A cysteine sits in an exposed loop of this target, between a leucine and a glycine. The loop's backbone offers hydrogen-bonding groups, while the leucine offers a greasy surface. Helices on either side add apolar patches, several arginines and lysines, and an asparagine. The target is the ATP synthase gamma chain from Mycoplasmoides gallisepticum, part of the rotating shaft of ATP synthase. The binder is a 94-residue minibinder that lays two helices across the site.

Nothing here was measured: the structures are predictions, and each design was judged by how good its predicted interface looked.

Target sequence: MASMQDLKRRMESITVTHKITKAMKMLSTVKLNRFKATLGKTKEFYQEFYEVIGAVITNYNKTKPRTTTPTNQSTKRLWIVINTQLGLCGSYNTNVGKLLVSELAKDDEIILVGTKLNSFLRTRNHEDQIIHTYSINDKNIDFESSYMIGKHVLELHEKNQYDSIDCVYTNYINSLNFEAKKIQLIPADPSIFQADTLDRINDKFPKNISFEPGVDVIIPALEKQLLQVILYGCLIESKVCEYASRRNAMDTAAKNADDLYNKYKLLYNQLRQAKITQEINEIVAGAAK

Starting binder sequence: SKEFKEKLKFQKEFLKEWLEVEIKQAIDKGFTEEEIKEFLDDLLEMLFDELKEMYKEELKNKDYLDAFEEMRMEIFDYSREKVEEEMKEKRKKQ

Structure prediction before any mutation:
């Protein structure tokens, strides 16, 4: 039988849990806002970079024979899979994992950026395809970290000559809507440039642009830089989605704690009222003497 | 003394009710058993890390530390078992 003291102790314990969930929601909101600001600045920067690279690649393709690959012996792809270090982000990691597995071939290799998908891939017999896992610090995600990952990816490509290098990340649509998405990093997919963007680039640059040193030196360097910029954008956009998901999950958990608190508060008030009624009845019975 | 152990008792009872609400809502939203278990394990890990910091002075006492760790283990076990139980009930209704 619960006593009034037992109910008070229970309500005190609920208050502790509620404070913790609210603090977790607040932290996630602060992080979300910081990464959204970073994403905005990053999109402005790499939009300009895309325009320049698009013009150069378009001009190069017009002046070059169609045989750009010396040998096409590899049939395997390299996947860069951006997931999380910390959980509590709803179906974020599962959506990324499901997209990856739906397109993954047996000989493909995987680089994980984040650790939460290790168990997902192990239970689906893909653990042996993971060639490297980066542990990421949520507080220190920056261009330098993504650059080192991109450099490692480019070194692996030089050695193994993958058929393609693809990235799975999470695309931010708005605070309630995000989706797992694939983007091909190498070879660069010209369809990622919007039609009006290519028209603006053609207006800014003559169709027969000449470069010094020769275009054969500049194009490979620009493709490597493009990979680095896209990878950084994918990482930051994925972080926005991670913290938006986490905030939503923590908001739900805090509201559920509030609802249970109010339930116990009601029970406490009902028990208190019953005890007061019993005390009045005892006084009335004593006075009848 | 007994006051801290009684506090842990009531913390445990609340966490079980809270987990039941979380589990039922996650099932209603269409999450898989694996997704729910992973989410709740991470949530509880973070919660118990914060509780351990909050109670760090009390937990210097070995009897209180033992009681705290027993509660922690019981809550993790309850979470996993409750997810399995609720998923079985959903399958029977289909």
């Amino acid at each position: 039988m619960a006593s009034m003291q037992d109910l008070k102790r229970r309500m005190e314990s609920i208050t502790v849990t509620h404070k913790i969930t609210k603090a977790m929601k607040m932290l996630s909101t602060v992080k979300l806002n910081r990464f959204k600001a970073t994403l905005g600045k990053t999109k402005e920067f790499y939009q300009e970079f895309y325009e320049v690279i698009g013009a150069v690649i378009t001009n190069y393709n017009k002046t070059k024979p169609r045989t750009t690959t010396p040998t096409n012996q590899s049939t395997k792809r390299l996947w860069i899979v951006i997931n999380t270090q910390l959980g509590l982000c709803g179906s974020y990691n599962t959506n990324v994992g499901k997209l990856l597995v739906s397109e993954l071939a047996k000989d493909d290799e995987i680089i994980l950026v984040g650790t939460k998908l290790n168990s997902f891939l192990r239970t689906r017999n893909h653990e042996d395809q993971i060639i490297h896992t980066y542990s990421i610090n949520d507080k220190n995600i920056d261009f330098e970290s993504s650059y080192m990952i991109g450099k490692h990816v480019l070194e692996l490509h030089e050695k193994n000559q993958y058929d393609s290098i693809d990235c799975v990340y999470t695309n931010y649509i708005n605070s309630l809507n995000f989706e797992a998405k694939k983007i091909q990093l190498i070879p660069a997919d010209p369809s990622i440039f919007q039609a009006d963007t290519l028209d603006r680039i053609n207006d800014k640059f003559p169709k027969n642009i000449s470069f010094e040193p020769g275009v054969d030196v500049i194009i490979p360097a620009l493709e490597k830089q493009l990979l680095q910029v896209i990878l950084y954008g994918c990482l930051i956009e994925s972080k926005v989605c991670e913290y938006a998901s986490r905030r939503n999950a923590m908001d739900t958990a805090a509201k559920n704690a509030d609802d249970l608190y109010n339930k116990y508060k009601l029970l406490y008030n009902q028990l208190r009222q019953a005890k007061i009624t019993q005390e009045i009845n005892e006084i009335v019975a004593g006075a009848a003497k | 003394s007994k006051e801290f152990k009684e506090k842990l008792k009531f913390q445990k009872e609340f966490l079980k009710e809270w987990l039941e609400v979380e589990i039922k809502q996650a099932i209603d939203k269409g999450f898989t058993e694996e997704e729910i278990k992973e989410f709740l394990d991470d949530l509880l890990e973070m919660l118990f890390d914060e509780l351990k910091e909050m109670y760090k002075e009390e937990l210097k006492n070995k009897d209180y530390l033992d009681a705290f760790e027993e509660m922690r283990m019981e809550i993790f076990d309850y979470s996993r078992e409750k997810v399995e139980e609720e998923m079985k009930e959903k399958r029977k209704k289909q």

The loop residues are the target's Leu88, Cys89 and Gly90. In the starting design, Trp18 on the binder's helix 1 packed against the target's Thr17, Thr21, Ala253, Asn256, Ala257 and Leu260, and hydrogen-bonded to the backbone of Ala253. On helix 2, the binder's Phe39 lay on Leu88 and Ala249, and Asp42 formed a salt bridge with Lys116. This was the first working design, the one each new design had to beat.

The first design carried F14L+D42E, one mutation on each helix, and was far less likely to bind, by the model. Phe14 had packed on the target's Ile14, Thr17 and Leu260, while Asp42 touched Leu88 and paired with Lys116. The new complex was not predicted clearly enough to read its contacts. Leucine's smaller, ringless side chain may have filled the helix 1 patch less well, but the two mutations were not separated. The working design stayed as it was.

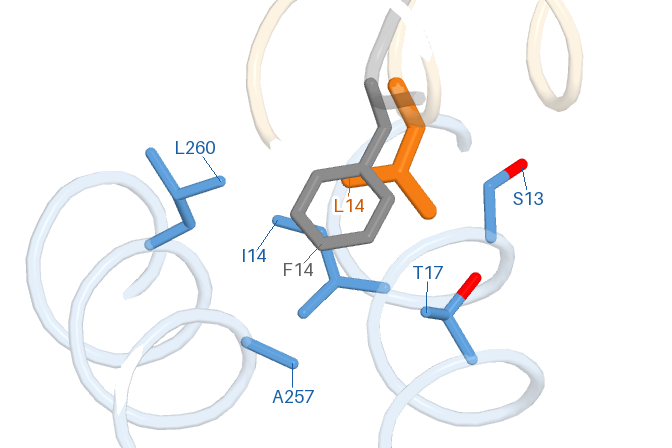
Close-up of F14L, with the old side chain in gray, the new one in orange, and the target's Ser13, Ile14, Thr17, Ala257 and Leu260 in blue. Here and below, any dashes link polar atoms that lie close in one sampled model; the description keeps to bonds found in a majority of the models.

The next design combined K7Y+W18Q+Q25T+E50N, and a large predicted loss followed. Before the change, Lys7 only grazed the target's Ser13, Trp18 covered its broad patch, Gln25 hydrogen-bonded to Asn256, and Glu50 on helix 2 packed on Ile20. No reliable contacts could be read afterward. Glutamine is smaller than tryptophan and has no aromatic ring, so it probably covered that patch poorly, though any of the four could have contributed. The working design was kept.

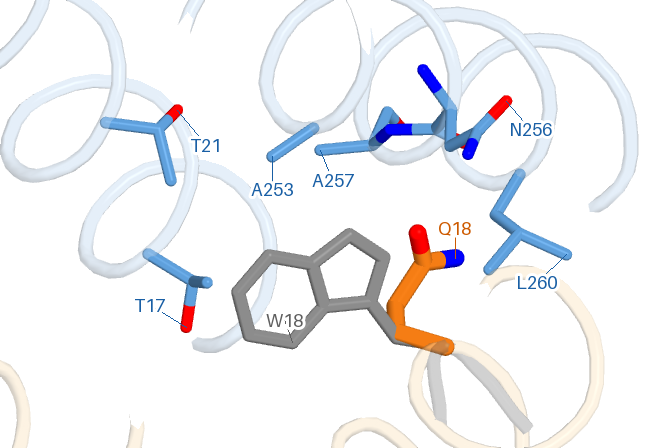
W18Q laid onto the earlier design's pose, with the target's Thr17, Thr21, Ala253, Asn256, Ala257 and Leu260.

E22Y was tested alone on helix 1, and it was predicted to weaken binding greatly. Glu22 had packed on the target's Ala253 and hydrogen-bonded to Asn256. The model gave no dependable placement for Tyr22. Since tyrosine can also hydrogen-bond, its extra bulk is the likelier problem. The mutation was dropped.

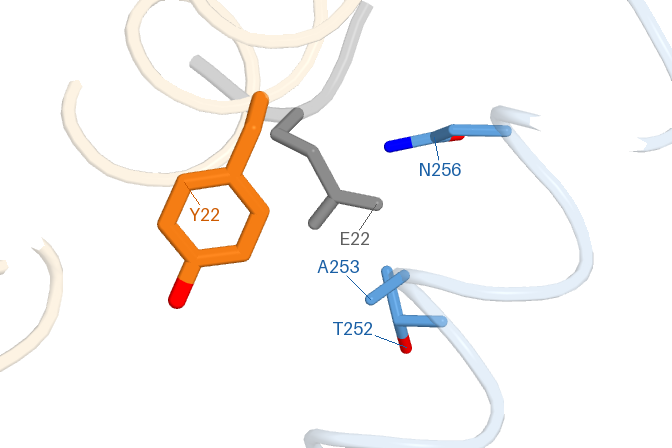
Close-up of E22Y beside the target's Thr252, Ala253 and Asn256.

F10A+F39E removed a phenylalanine from each helix. This design was more likely to bind, by the model, and became the working design. Phe10 had packed on the target's Asp6, Arg9 and Arg10; Ala10 kept only the two arginines, and neighboring Glu13 lost its salt bridge with Arg10. Glu39 still packed on Leu88, exchanged Ala249 for Gly90, and hydrogen-bonded to the backbone of Cys89 and Gly90. Those polar contacts may explain the gain, but the pair was never split, so neither mutation can claim it.

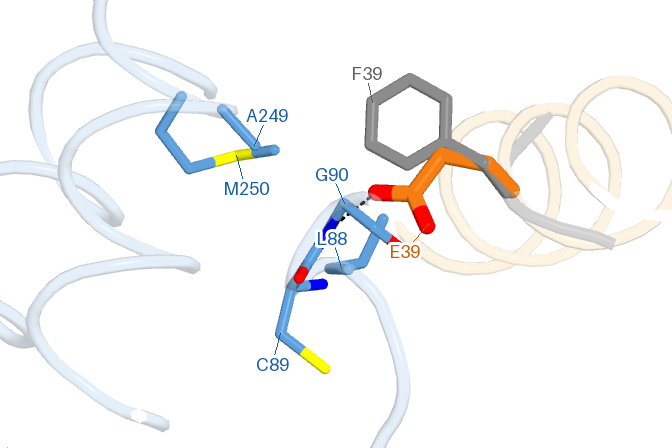
Close-up of F39E at the target's Leu88, Cys89, Gly90, Ala249 and Met250.

W18L+E39F changed the tryptophan and put phenylalanine back at position 39. The result was a large predicted loss. Leu18 held on to the target's Asn256 and Leu260 but lost Thr17, Thr21, Ala253, Ala257 and the hydrogen bond to the backbone of Ala253. Phe39 returned to Leu88 and Ala249, giving up its bonds to the loop backbone. The smaller leucine and the loss of polar contacts at the loop both fit the result, and their shares are unknown. The working design kept Trp18 and Glu39.

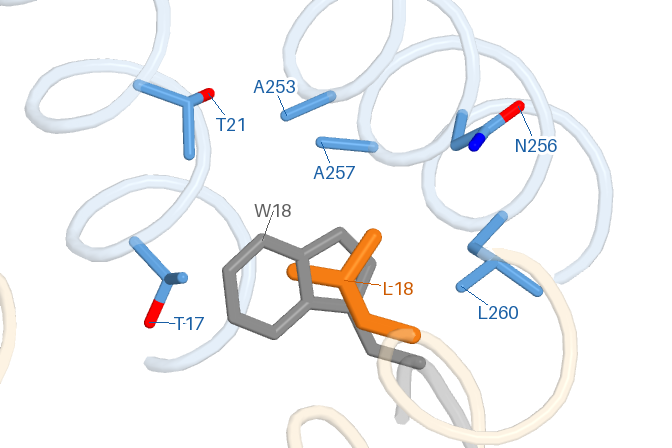
Close-up of W18L with the target's Thr17, Thr21, Ala253, Asn256, Ala257 and Leu260.

Another design made helix 1 greasier with W18I+V21I+E22L+K29L, and by the model it was far less likely to bind. Val21 had packed on the target's Asn256, close to the contacts of Trp18 and Glu22, while Lys29 came only marginally near Thr252. The predicted complex was too uncertain to show what replaced them. Isoleucine lacks tryptophan's ring, and leucine cannot hydrogen-bond to Asn256 through its side chain; either could have hurt, but the set does not say which. None of the four was carried forward.

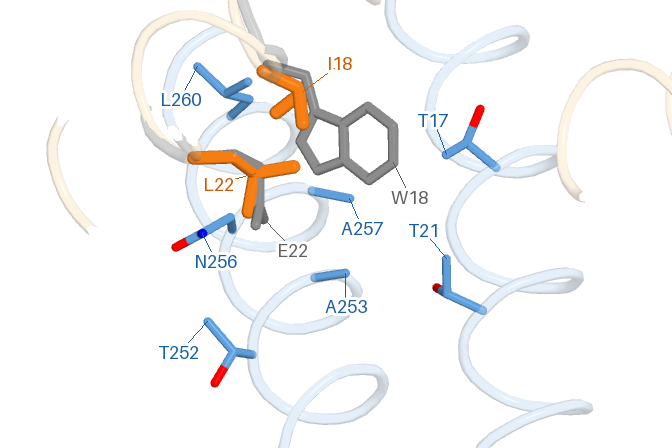
W18I and E22L laid onto the earlier design's pose, with the target's Thr17, Thr21, Thr252, Ala253, Asn256, Ala257 and Leu260.

L43M exchanged one apolar side chain for another on helix 2, at a predicted loss. Leu43 had packed on the target's Leu88 and Met250; Met43 kept Leu88 but touched Ala253 instead of Met250. Nearby, the binder's Met46 also lost Met250, and Glu13 came away from Arg10. Methionine's longer, more flexible side chain may suit this spot less well than leucine. Leu43 stayed in the working design.

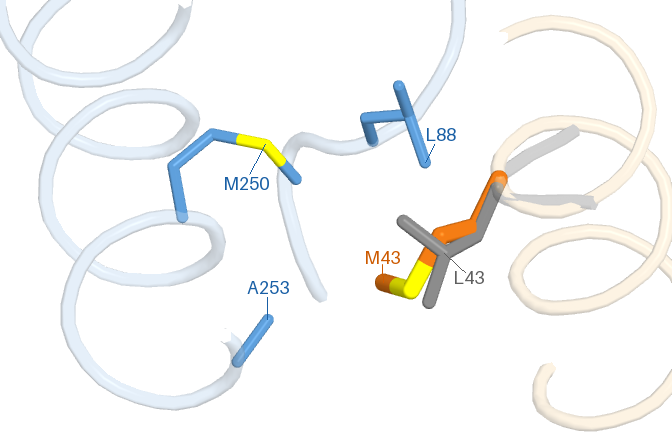
Close-up of L43M with the target's Leu88, Met250 and Ala253.

E3H+E6Y+K7N+E34L changed three positions near the start of helix 1 and one on helix 2. The design was less likely to bind, by the model. Glu3 had formed a salt bridge with the target's Arg9, and His3 scarcely reached it. Glu6, which sat near the like-charged Asp6, became a tyrosine that still packed on Arg9. Position 7 made only slight contact either way. Glu34 gave up a salt bridge with Arg124, and Leu34 packed on Ser119 and Thr123 instead. Losing two opposite-charge pairs is a plausible cause, though the four were not separated. The working design did not change.

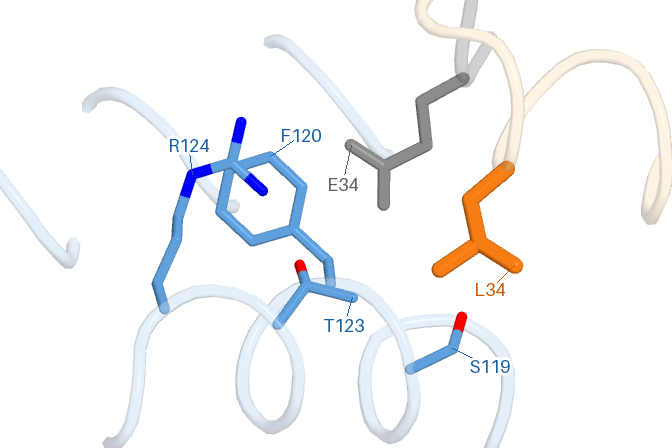
Close-up of E34L with the target's Ser119, Phe120, Thr123 and Arg124.

A10S added a single hydroxyl group to helix 1 and was predicted to weaken binding. Ser10 packed on the target's Arg9 and Arg10, just as Ala10 had, so the contacts do not explain the drop. Ala10 was retained.

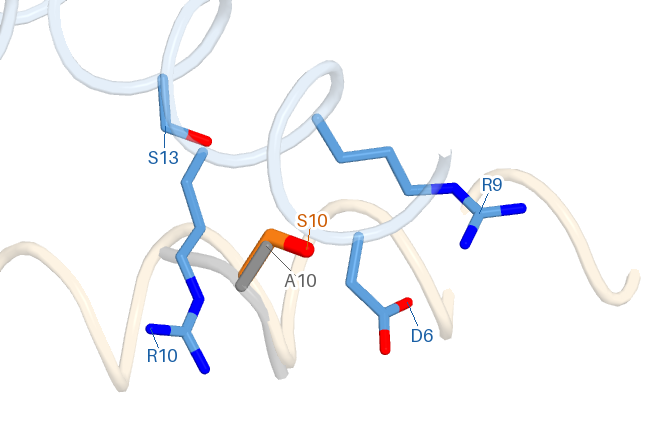
Close-up of A10S near the target's Asp6, Arg9, Arg10 and Ser13.

W18N+Q25N put an asparagine at two helix 1 positions, and the predicted loss was large. Trp18 still had its wide set of contacts in the working design, and Gln25 its hydrogen bond to the target's Asn256. The new contacts could not be read with any confidence. Asparagine is much smaller than tryptophan and has no ring, which may have left the patch underfilled, but Q25N may have mattered too. Both original residues remained.

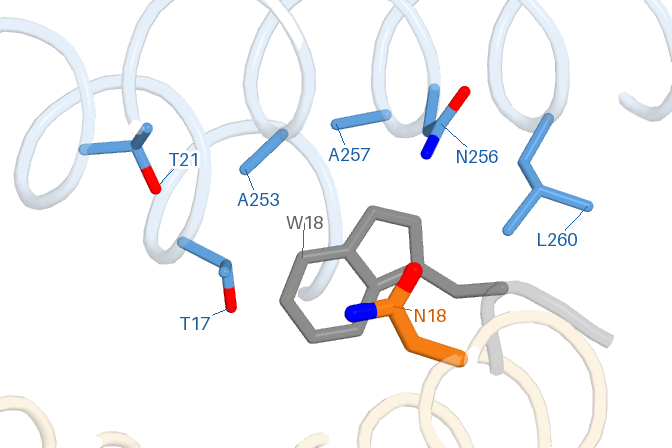
Close-up of W18N with the target's Thr17, Thr21, Ala253, Asn256, Ala257 and Leu260.

W18Y, made alone, kept an aromatic ring at position 18 but a smaller one. It brought a predicted gain and entered the working design. Tyr18 still packed on the target's Thr17, Asn256, Ala257 and Leu260 and kept the hydrogen bond to the backbone of Ala253, while its packing on Thr21 and Ala253 was lost. The binder's Met46 gained contact with Ile20, and Glu22 no longer packed on Ala253. Tyrosine may suit the site by pairing an aromatic face with a polar group.

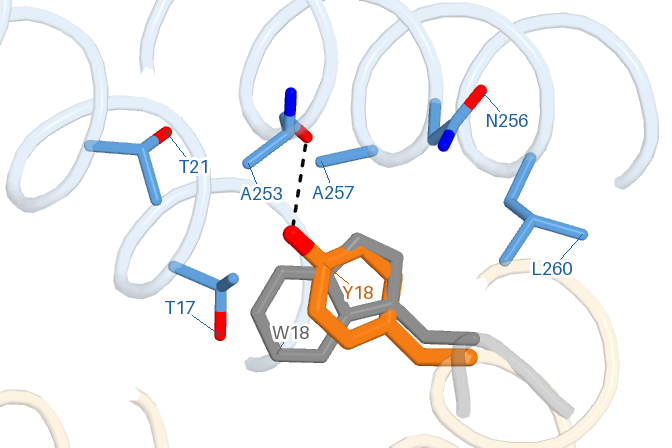
Close-up of W18Y with the target's Thr17, Thr21, Ala253, Asn256, Ala257 and Leu260.

A10T+F31T placed a threonine on helix 1 and another in the loop between the two helices. By the model, this design was far less likely to bind. Thr10 still packed on the target's Arg9 and Arg10, but Thr31 lost Phe31's contacts with Gly90 and Ser91. Glu3 also lost its salt bridge with Arg9. Threonine has no ring to cover the target's loop, a likely part of the loss, though A10T could have added to it. Neither threonine was kept.

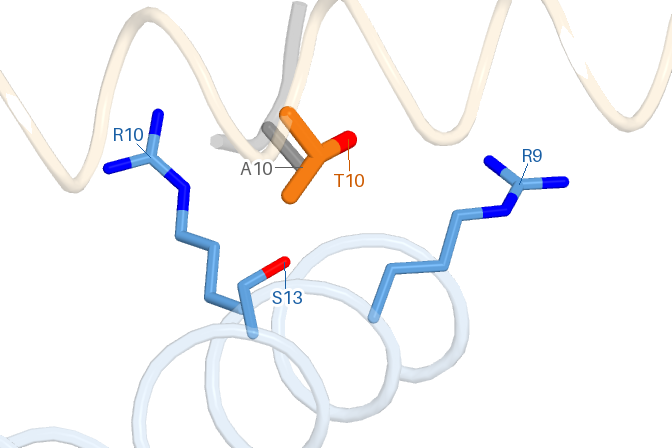
Close-up of A10T near the target's Arg9, Arg10 and Ser13.

E69L lay on helix 3, away from the interface, and predicted binding was essentially unchanged. Neither Glu69 nor Leu69 made lasting contact with the target, which fits the flat result. Phe31 lost its packing on Ser91, with no visible cost. Without a gain, the mutation was not adopted.

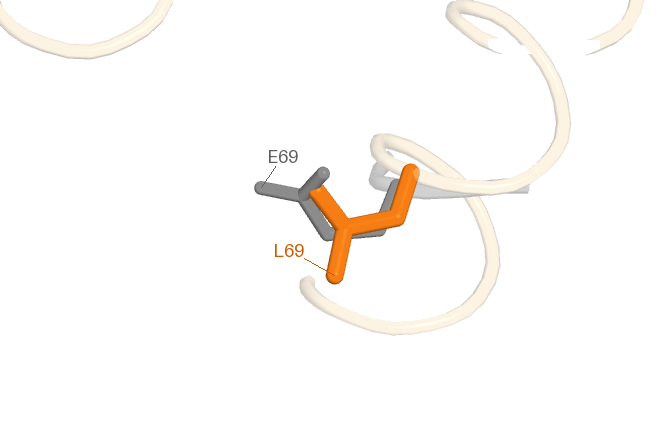
Close-up of E69L, where no target residue is close enough to be drawn.

Q25A tested the end of helix 1 by itself and was predicted to weaken binding. Gln25 had hydrogen-bonded to the target's Asn256, which Ala25 hardly reached. Alanine's side chain cannot form that bond, the simplest explanation for the loss. Gln25 stayed.

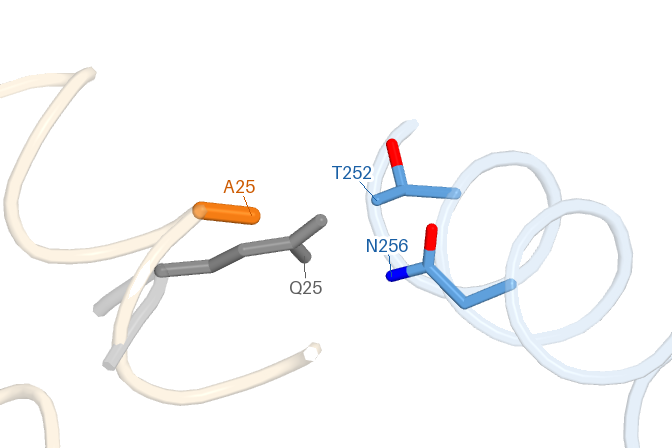
Close-up of Q25A with the target's Thr252 and Asn256.

Q25M+D42Y altered a polar contact on each helix, and a large predicted loss resulted. Gln25 had bonded to Asn256, while Asp42 had packed on Leu88 and paired with Lys116. The new pose was too poorly defined to interpret. Tyrosine lacks the negative charge that faced Lys116, and methionine cannot replace glutamine's side-chain hydrogen bond; the blame cannot be divided. The working design was unchanged.

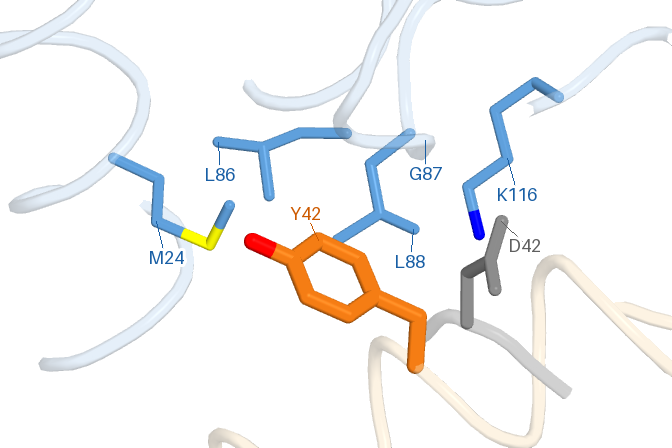
Close-up of D42Y with the target's Met24, Leu86, Gly87, Leu88 and Lys116.

E6L+V21I+E22Q+M46F spread four mutations over both helices. The design was predicted to strengthen binding and replaced the working design. Leu6 still packed on the target's Arg9 without placing a negative charge near Asp6. Ile21 kept Asn256 and added Leu260, Gln22 kept its hydrogen bond to Asn256, and Phe46 held Ile20, Met24 and Leu88. Elsewhere, Glu35 gained a salt bridge with Lys98, while Glu39 lost its bond to the backbone of Cys89. Relief of the like-charge clash may have helped, but the gain belongs to the set.

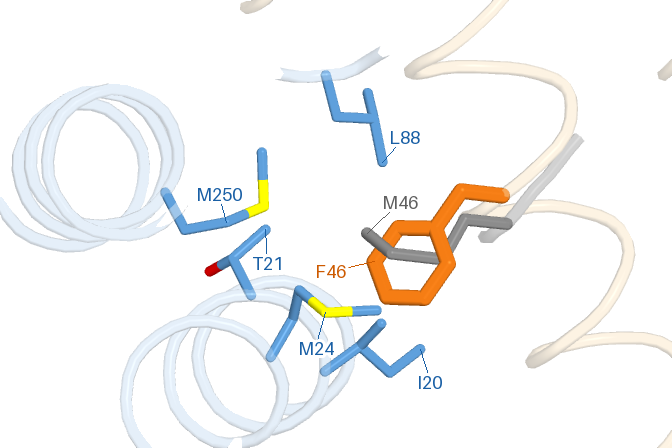
Close-up of M46F with the target's Ile20, Thr21, Met24, Leu88 and Met250.

That last design was the best overall, and by the model far more likely to bind than the starting one. It differs by E6L, F10A, W18Y, V21I, E22Q, F39E and M46F.

Final binder sequence: SKEFKLKLKAQKEFLKEYLEIQIKQAIDKGFTEEEIKEELDDLLEFLFDELKEMYKEELKNKDYLDAFEEMRMEIFDYSREKVEEEMKEKRKKQ

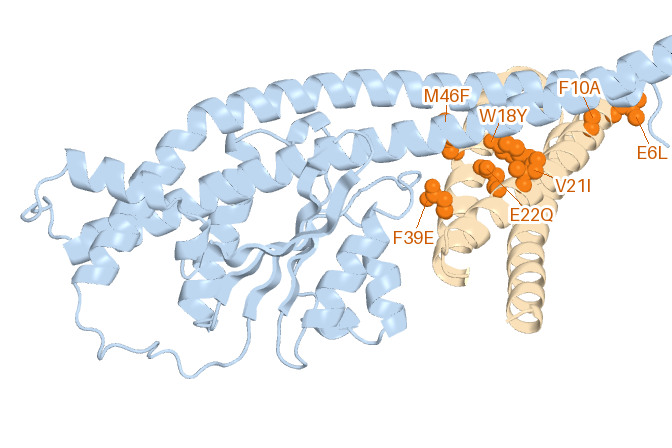
The whole final complex, with the target in pale blue, the binder in pale orange, and side chains that differ from the start as orange spheres.

What this target wants, as far as the predictions go, is an apolar core with well-placed polar and charged partners around it. At position 18 they favored an aromatic side chain, tyrosine above tryptophan; every design with leucine, isoleucine, glutamine or asparagine there fared far worse, though always alongside other mutations. Phe14, Leu43 and Phe46 supply apolar contact with the target's helices and Leu88. Leucine was favored over methionine at 43, while the cases for Phe14 and Phe46 rest on combined changes.

Near Asn256, the predictions favored glutamine at 25, with alanine clearly weaker. At 22, glutamine appeared in a better set, and tyrosine alone was much worse. Acidic residues suit the basic rim: in the final model, Glu3 pairs with Arg9, Glu34 with Arg124, Glu35 with Lys98, and Glu38 and Asp42 with Lys116. Glu39 suits the loop backbone, though its benefit was never isolated. At position 10, alanine was preferred to serine for reasons the contacts do not show. The changes to avoid first, by these predictions, are a bulky tyrosine at 22, loss of the aromatic ring at 18, and loss of the acidic partners facing the target's arginines and lysines, with the last two inferred from combined mutations.